Student: What is the starting design, and how does it sit on its target?

The target is the ribosomal protein S18 acetylase RimI from Eubacteriales: MDFQVIRATREFAFDMGYVHSCSWQEAYTGIIPDEIIKTFTPENRAKIFLDVLENPLEEYYLFKVDDRPAGIASLAKSHEKNMPNYIGEIYSIYFHPDFWGTEVTQKGFQFCINRLKDLGFSEITIWVLNDNLRAKRFYERNGFKLDGNSKEIEIGVKLLEVRYSKRIL

The binder is a nanobody: QVQLVESGGGLVRPGGSLRLSCAASGSLYSANSVGWYRQAPGKQRELVARIESDDSTDYADSVKGRFTISRDNAKNAVYLQMNSLKPEDTAVYYCNAWRSRHFLGYYWGQGTQVTVSS

Structure prediction before any mutation:
Amino acid sequence: MDFQVIRATREFAFDMGYVHSCSWQEAYTGIIPDEIIKTFTPENRAKIFLDVLENPLEEYYLFKVDDRPAGIASLAKSHEKNMPNYIGEIYSIYFHPDFWGTEVTQKGFQFCINRLKDLGFSEITIWVLNDNLRAKRFYERNGFKLDGNSKEIEIGVKLLEVRYSKRIL
Amino acid sequence: QVQLVESGGGLVRPGGSLRLSCAASGSLYSANSVGWYRQAPGKQRELVARIESDDSTDYADSVKGRFTISRDNAKNAVYLQMNSLKPEDTAVYYCNAWRSRHFLGYYWGQGTQVTVSS
Repeated sequence: MDFQVIRATREFAFDMGYVHSCSWQEAYTGIIPDEIIKTFTPENRAKIFLDVLENPLEEYYLFKVDDRPAGIASLAKSHEKNMPNYIGEIYSIYFHPDFWGTEVTQKGFQFCINRLKDLGFSEITIWVLNDNLRAKRFYERNGFKLDGNSKEIEIGVKLLEVRYSKRIL
Repeated sequence: QVQLVESGGGLVRPGGSLRLSCAASGSLYSANSVGWYRQAPGKQRELVARIESDDSTDYADSVKGRFTISRDNAKNAVYLQMNSLKPEDTAVYYCNAWRSRHFLGYYWGQGTQVTVSS
């Protein structure tokens, strides 16, 4: 297995859109309204990444396995108001469903943790839809814990997000 | 889906003021940043001002000291106060919301025309 981490540029927007579309279709059927999920085509998501990657506000990454797009992530300092400077955030992390439950998800996730540590953060937060049980179990296996914070997000319908956190050394 | 609606554009004389408003059908609180961009005829779209979720702001050099971006969470709106307007400020002004978590993406409004002339 040849696992690559690529700092994303506009060149990779279509690969990122493909992974995002595939992951969302599998992860959020039954949670997010079908009419919303149907609009998250590879092409539509690629257009979003073309915009974002022109002047990115966060660090964006593409993970590849044997030249296949396998995962995407974004990370930076916490987006939340009044958070201490030592708190970083994995803003998003998604893997193509073919790689779920494989070492690929672990490698990509560990890269994000290590990168945030290298950037000087000592604690990491992740927001996740409360109904995304697969992601919640994955974060818990990696030592993240619910920290009691939650908020609503609207993706065609009101959904609950919950925050996980982990101190890193 | 979030829909963004701009208002407050119009015709104003040089030296005048306008306040642009960006309202959303969904919560702007979930947006990591909200910004104003403008596009003059024959020019590329450019960032004017941006406000982050932690209320930090960024401005184009050409508008610093004259324009102020602000957020009103109670009204679910972001504003651009434009003072000391110049003919060079003539453009279509667009509101933009970046929802970075979950890769939800950029959302753009339809634009509002600002014209500065005698």

Tutor: All structures and outcomes here are computed, and no experiment confirms them. Numbering runs sequentially along each chain, without antibody conventions.

The binder's CDR3 loop makes most of the contacts. Its Phe103 sits among target His20, Phe49, Tyr60, Ile72 and Tyr94, while Trp98 and Tyr106 lie against the target helix bearing Val52. CDR2 reaches target Lys77, His79 and Lys81. Each round mutates the incumbent, the best design so far, and is compared with it.

Student: What comes of Ser27Glu in CDR1 with Arg101Leu in CDR3?

Tutor: The pair ranks lower, so the starting design stays. Ser27 only grazes target Glu154, while Arg101 forms a salt bridge with target Glu161 and a hydrogen bond to His79. Leucine can make neither, and glutamate might repel Glu154, but the mutant has no reliable pose to show which matters.

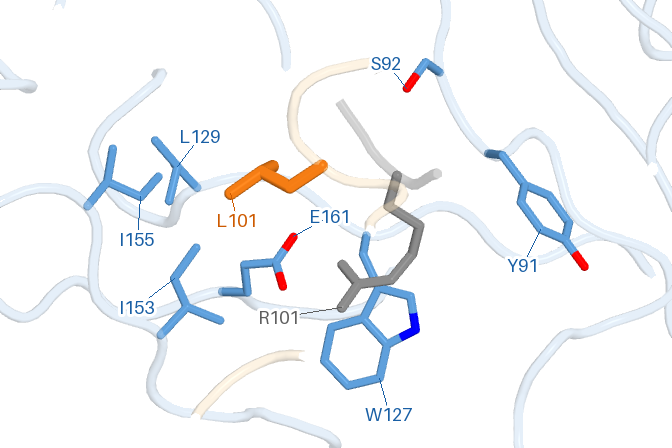
Arg101Leu near target Tyr91, Trp127 and Glu161, with the old side chain gray, the new one orange and target residues blue. Only one of the repeated predictions is pictured each time, with dashes for its possible hydrogen bonds; the text counts only contacts that most of the models share.

Student: Round two has Ser30Asp in CDR1 and Glu52Asn in CDR2.

Tutor: It ranks higher and becomes the incumbent. Asp30 brushes target Ile153 and Glu154, Asn52 loses glutamate's faint contact with target Leu57, and binder His102 gains contact with target Trp24. Such small shifts do not clearly explain the improvement.

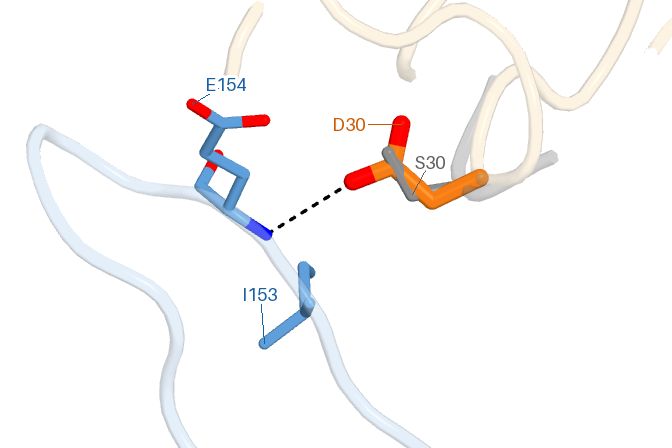
Ser30Asp beside target Ile153 and Glu154.

Student: And Asp58Ala in CDR2, with Ser100Pro and Leu104Phe in CDR3?

Tutor: These rank higher, and all three carry forward. Ala58 meets target Leu57, where aspartate had no lasting contact. Pro100 trades serine's hydrogen bond to target Glu58 for packing against Glu58 and Tyr91, plus a backbone bond to Ser92. Phe104 keeps leucine's contacts with target Trp24 and Ile155 and adds Phe40. A stiffer loop and fuller nonpolar packing may both help, though the credit cannot be divided.

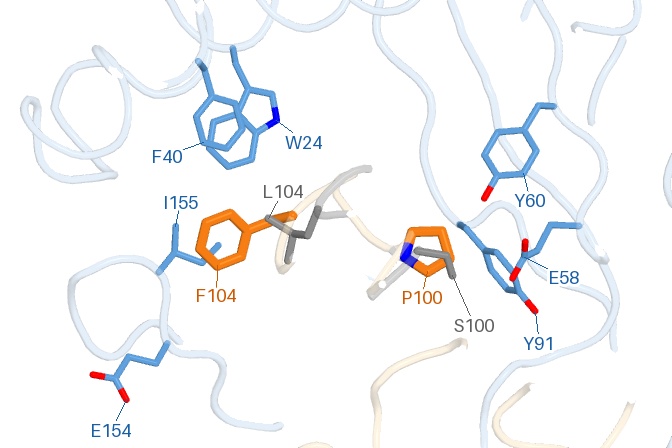
Leu104Phe and Ser100Pro with target Trp24, Phe40, Glu58 and Tyr91.

Student: What about Tyr59Glu in CDR2, with Trp98Ile and Arg101Phe?

Tutor: That design ranks far lower and is dropped, with no dependable pose. In the incumbent, Tyr59 makes no stable contact, but Trp98 covers target Ile48 and Val52 and hydrogen-bonds to Tyr60. Losing that broad ring could be costly, as could replacing Arg101 with a rigid, nonpolar group.

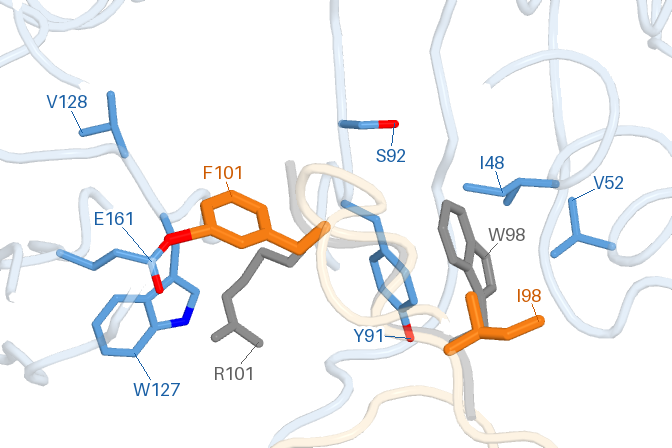
Arg101Phe and Trp98Ile with target Ile48, Val52, Tyr91 and Glu161.

Student: Next are Ser53Asn in CDR2, and Phe103Leu and Tyr106Ser in CDR3.

Tutor: Together they rank lower and are set aside. Asn53 preserves the bond to the backbone of target His79, but the CDR3 loop rearranges. Leu103 leaves the pocket for target Trp24, Phe40 and Ile155, and binder Phe104 moves toward the vacancy, which suggests that the pocket favors a ring. Ser106 also gives up tyrosine's hydrogen bond to target Asp51 and most of its packing.

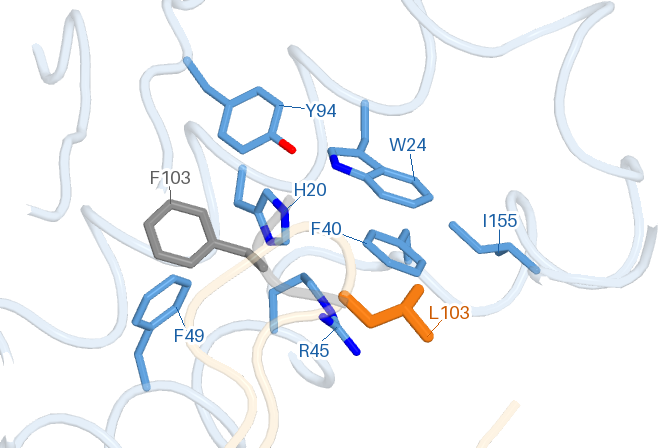
Phe103Leu among target His20, Trp24, Phe40 and Phe49.

Student: How do Arg101Tyr and Phe104Ile fare?

Tutor: They rank lower, leaving the incumbent in place. Tyr101 loses the salt bridge to target Glu161 and contacts His79, Tyr91 and Lys151. Ile104 moves from the target's Trp24 patch to His20 and Phe49, while binder Phe103 loses target Tyr60 and Ile72. Either mutation might be unsettling the loop.

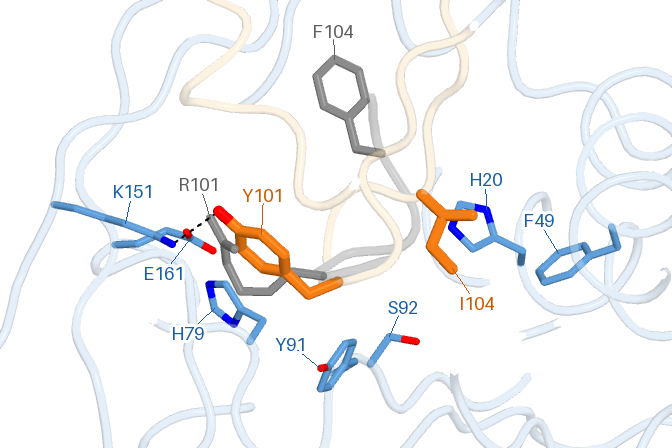
Arg101Tyr and Phe104Ile with target His20, Phe49, His79 and Lys151.

Student: What does Arg101Thr do alone?

Tutor: It ranks higher, giving a new incumbent. Threonine only skims target His79, Glu89, Tyr91 and Ser92, so the salt bridge is dispensable. Arginine's positive charge near target Lys151 is gone, and binder Arg50 gains bonds to the target backbone at Asp51 and Glu54. Since the larger uncharged replacements appear only in lower-ranking designs, I infer that small size may matter as well as charge.

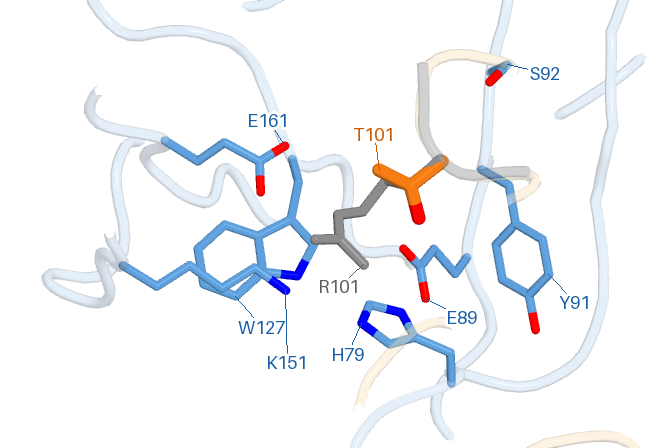
Arg101Thr near target His79, Tyr91, Lys151 and Glu161.

Student: Then Asp54Ser and Asp55Gly, both in CDR2?

Tutor: This pair ranks higher and is kept. Ser54 touches target Lys77 more lightly than aspartate does, and position 55 has no persistent contact either way. Elsewhere, binder Asn73 reaches target Lys81, His102 bonds to target Tyr94, and Phe104 regains target Phe40. The benefit may be indirect, from a more flexible turn or less negative charge near an acidic target.

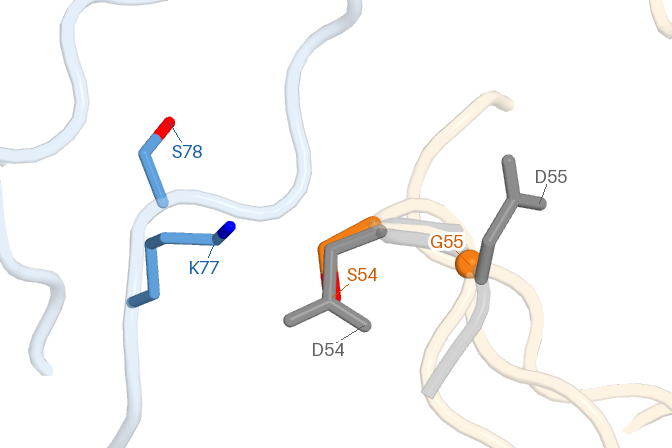
Asp54Ser and Asp55Gly beside target Lys77 and Ser78.

Student: What if Tyr106Phe removes the hydroxyl?

Tutor: The ranking is about level, and tyrosine stays. Phenylalanine loses the hydrogen bond to target Asp51 but still lies against Ile48 and Asp51, and adds Val52. The ring seems to matter more than its hydroxyl.

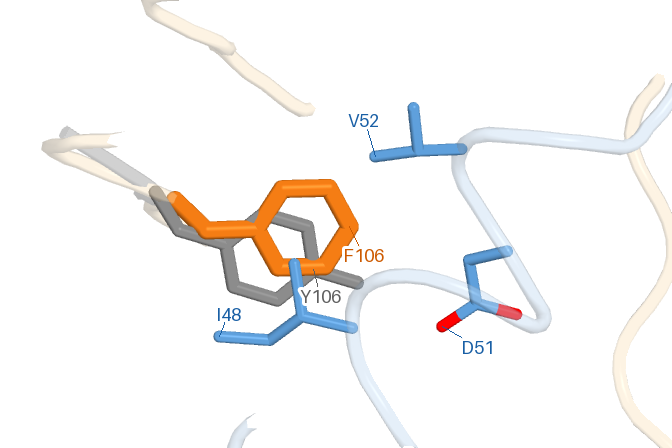
Tyr106Phe against target Ile48, Asp51 and Val52.

Student: And Ser56Thr in CDR2 with Phe104Tyr?

Tutor: They rank much the same and are not adopted. Thr56 has a lighter contact with target Leu57 than serine. Tyr104 keeps target Trp24, Phe40 and Ile155 while losing Ile153, so this patch appears to accept either ring.

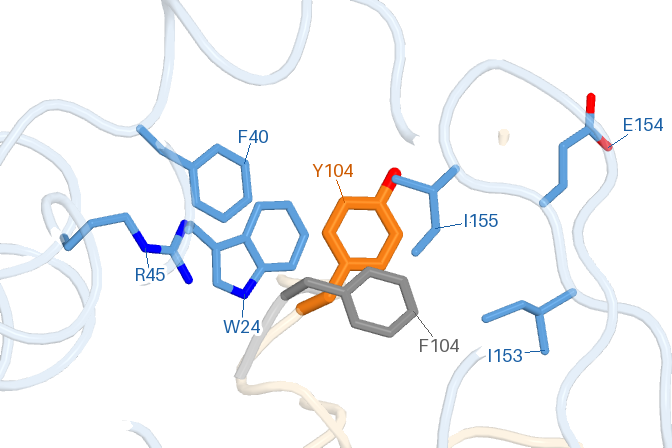
Phe104Tyr near target Trp24, Phe40, Ile153 and Ile155.

Student: How does Arg50Leu in CDR2 turn out?

Tutor: It ranks lower, so arginine remains. Leucine touches target Asn55 and Leu57 but cannot replace arginine's hydrogen bonds to the backbone of Asp51 and Glu54. Carbonyls at the end of a helix are natural partners for a long, positive donor, which probably explains the loss.

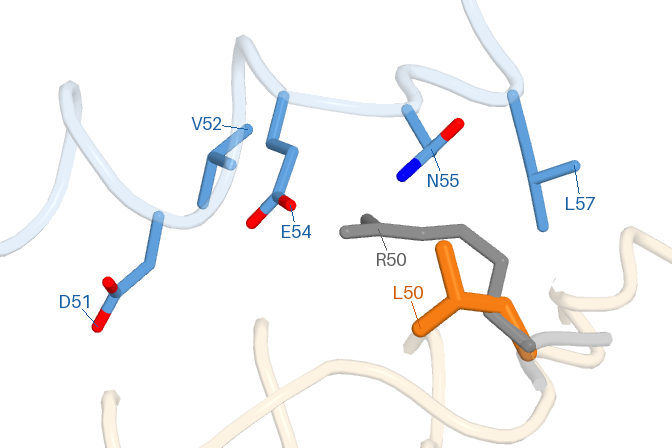
Arg50Leu beside target Asp51, Glu54, Asn55 and Leu57.

Student: What about Tyr106Leu?

Tutor: That single mutation ranks far lower and is discarded. Leucine keeps target Ile48 but loses both the packing and the hydrogen bond at Asp51. Phenylalanine manages without that bond, so the likely cause is the missing flat ring, which spans more of the helix.

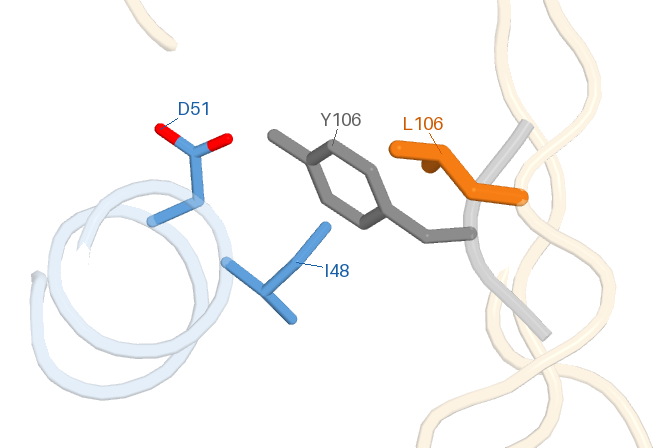
Tyr106Leu against target Ile48 and Asp51.

Student: Round thirteen pairs Asn52Val with Phe103His.

Tutor: The result ranks lower, and the incumbent holds. Val52 touches target Leu57 just as asparagine does. His103 stays in the pocket and hydrogen-bonds to target Ser74 and Ser92, but loses Ile72, Ala73 and Tyr94. The smaller, polar ring may fill it less well, though valine could also be responsible.

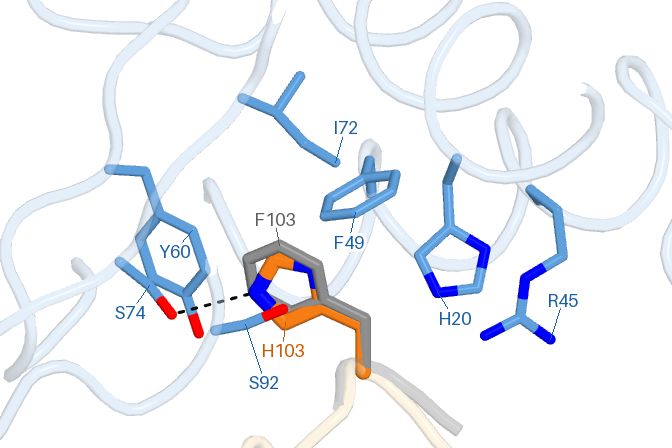
Phe103His among target Phe49, Tyr60, Ile72, Ser74 and Ser92.

Student: What happens with Trp98Leu, Arg99Asp and Thr101Tyr, all in CDR3?

Tutor: They rank far lower, and none is retained. Leu98 holds target Val52 but loses Ile48 and the bond to Tyr60. Asp99 loses arginine's slight contact with target Ile153. Tyr101 adds a bond to target His79, yet binder Pro100 and His102 lose backbone bonds to the target. Bulk at 101 may displace the loop, and the missing ring at 98 is another suspect.

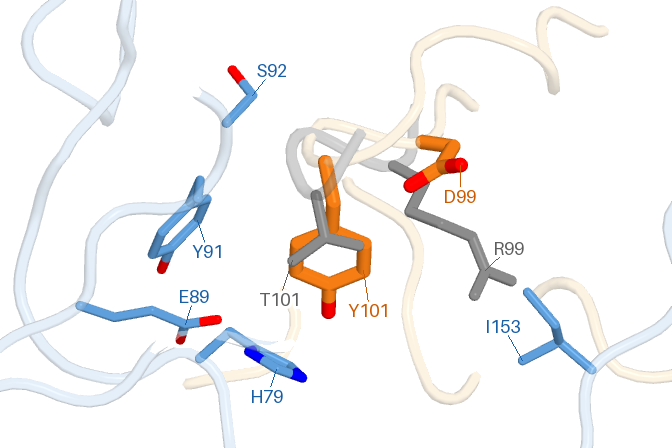
Thr101Tyr and Arg99Asp with target His79, Tyr91 and Ile153.

Student: And Phe103His together with Pro100Asn?

Tutor: This combination ranks about even, so the incumbent is unchanged. His103 again makes fewer pocket contacts than phenylalanine. Asn100 lacks proline's backbone bond to target Ser92 but hydrogen-bonds to Glu58, Tyr60 and Ser74. That network may compensate for histidine, or Val52 may have caused the earlier drop.

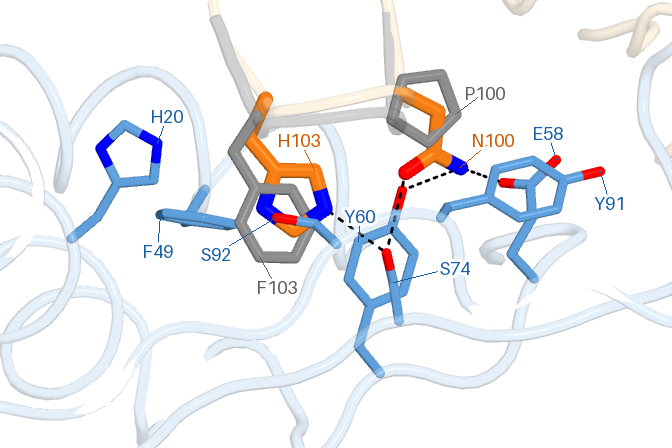
Phe103His and Pro100Asn with target Glu58, Tyr60, Ser74 and Ser92.

Student: Where do Phe103Pro and Tyr106Gln land?

Tutor: They rank far lower and are rejected. Pro103 touches target His20, Trp24 and Tyr94 but no longer reaches Phe49, Tyr60 or Ile72. Gln106 keeps target Ile48 and loses Asp51. Two aromatic anchors go at once, and either loss could account for the fall.

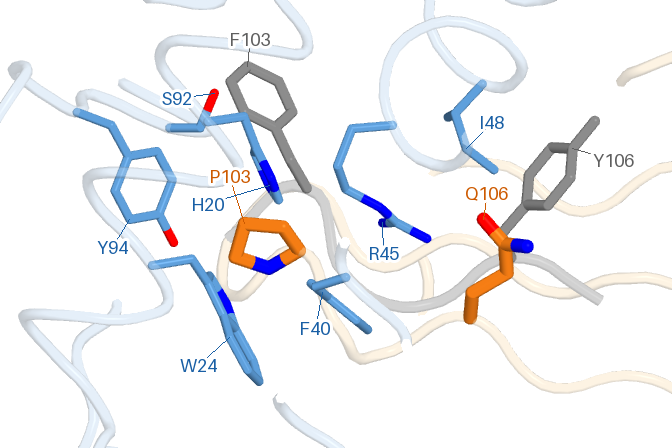
Phe103Pro and Tyr106Gln with target His20, Trp24, Ile48 and Tyr94.

Student: What does Ser54Val change?

Tutor: The ranking hardly moves, and serine stays. A glancing contact with target Lys77 gives way to equally faint ones with Ser78 and His79, as expected for a position at the rim of the interface.

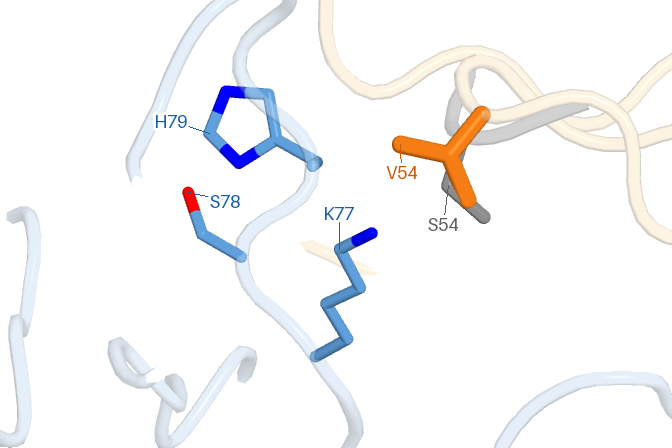
Ser54Val near target Lys77, Ser78 and His79.

Student: And Tyr29Trp in CDR1 with Trp98Tyr?

Tutor: They rank roughly level and are not carried forward. Trp29 loses tyrosine's marginal contact with target Glu152. Tyr98 gives up target Ile48, keeps Val52, and hydrogen-bonds to Glu58 instead of Tyr60. An aromatic ring with a hydrogen-bond donor seems sufficient here.

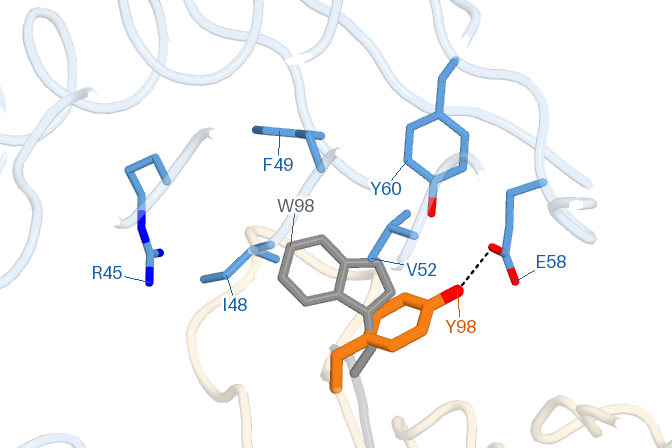
Trp98Tyr near target Ile48, Val52, Glu58 and Tyr60.

Student: Which design is best overall?

Tutor: The one from round eight, which ranks far higher than the start and has a confidently predicted interface. It carries Ser30Asp, Glu52Asn, Asp54Ser, Asp55Gly, Asp58Ala, Ser100Pro, Arg101Thr and Leu104Phe.

Its sequence is: QVQLVESGGGLVRPGGSLRLSCAASGSLYDANSVGWYRQAPGKQRELVARINSSGSTAYADSVKGRFTISRDNAKNAVYLQMNSLKPEDTAVYYCNAWRPTHFFGYYWGQGTQVTVSS

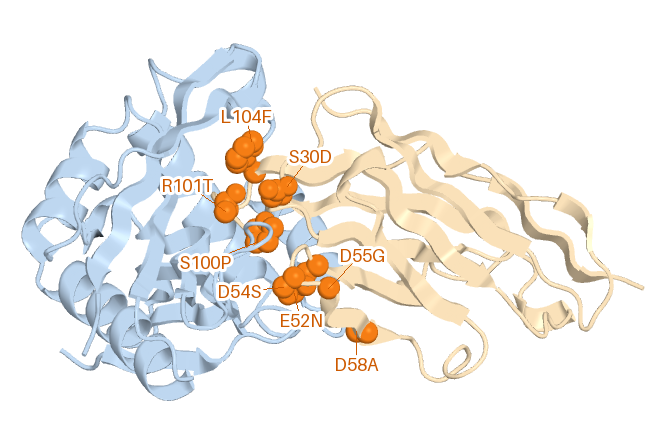
The whole final complex, with the target pale blue, the binder pale orange and the side chains that differ from the start as orange spheres.

Student: So what does this target want from a binder?

Tutor: The predictions favor an aromatic CDR3. Phe103 fills the pocket lined by target His20, Phe49, Tyr60 and Ile72, and phenylalanine or tyrosine at 104 covers target Trp24, Phe40 and Ile155. The target helix from Ile48 to Val52 suits tryptophan or tyrosine at 98 and tyrosine or phenylalanine at 106.

Around these rings, they favor Pro100 against target Tyr91, a small threonine at 101, and Arg50 bonding to the target backbone. His102, never varied, hydrogen-bonds to target Tyr94 and Glu161. Position 54 tolerates serine or valine.

Avoid leucine at 50 or 106, each of which ranks lower on its own. Bulky residues at 101 and nonaromatic replacements at 98, 103 or 104 also look unfavorable, though that evidence comes largely from combined mutations.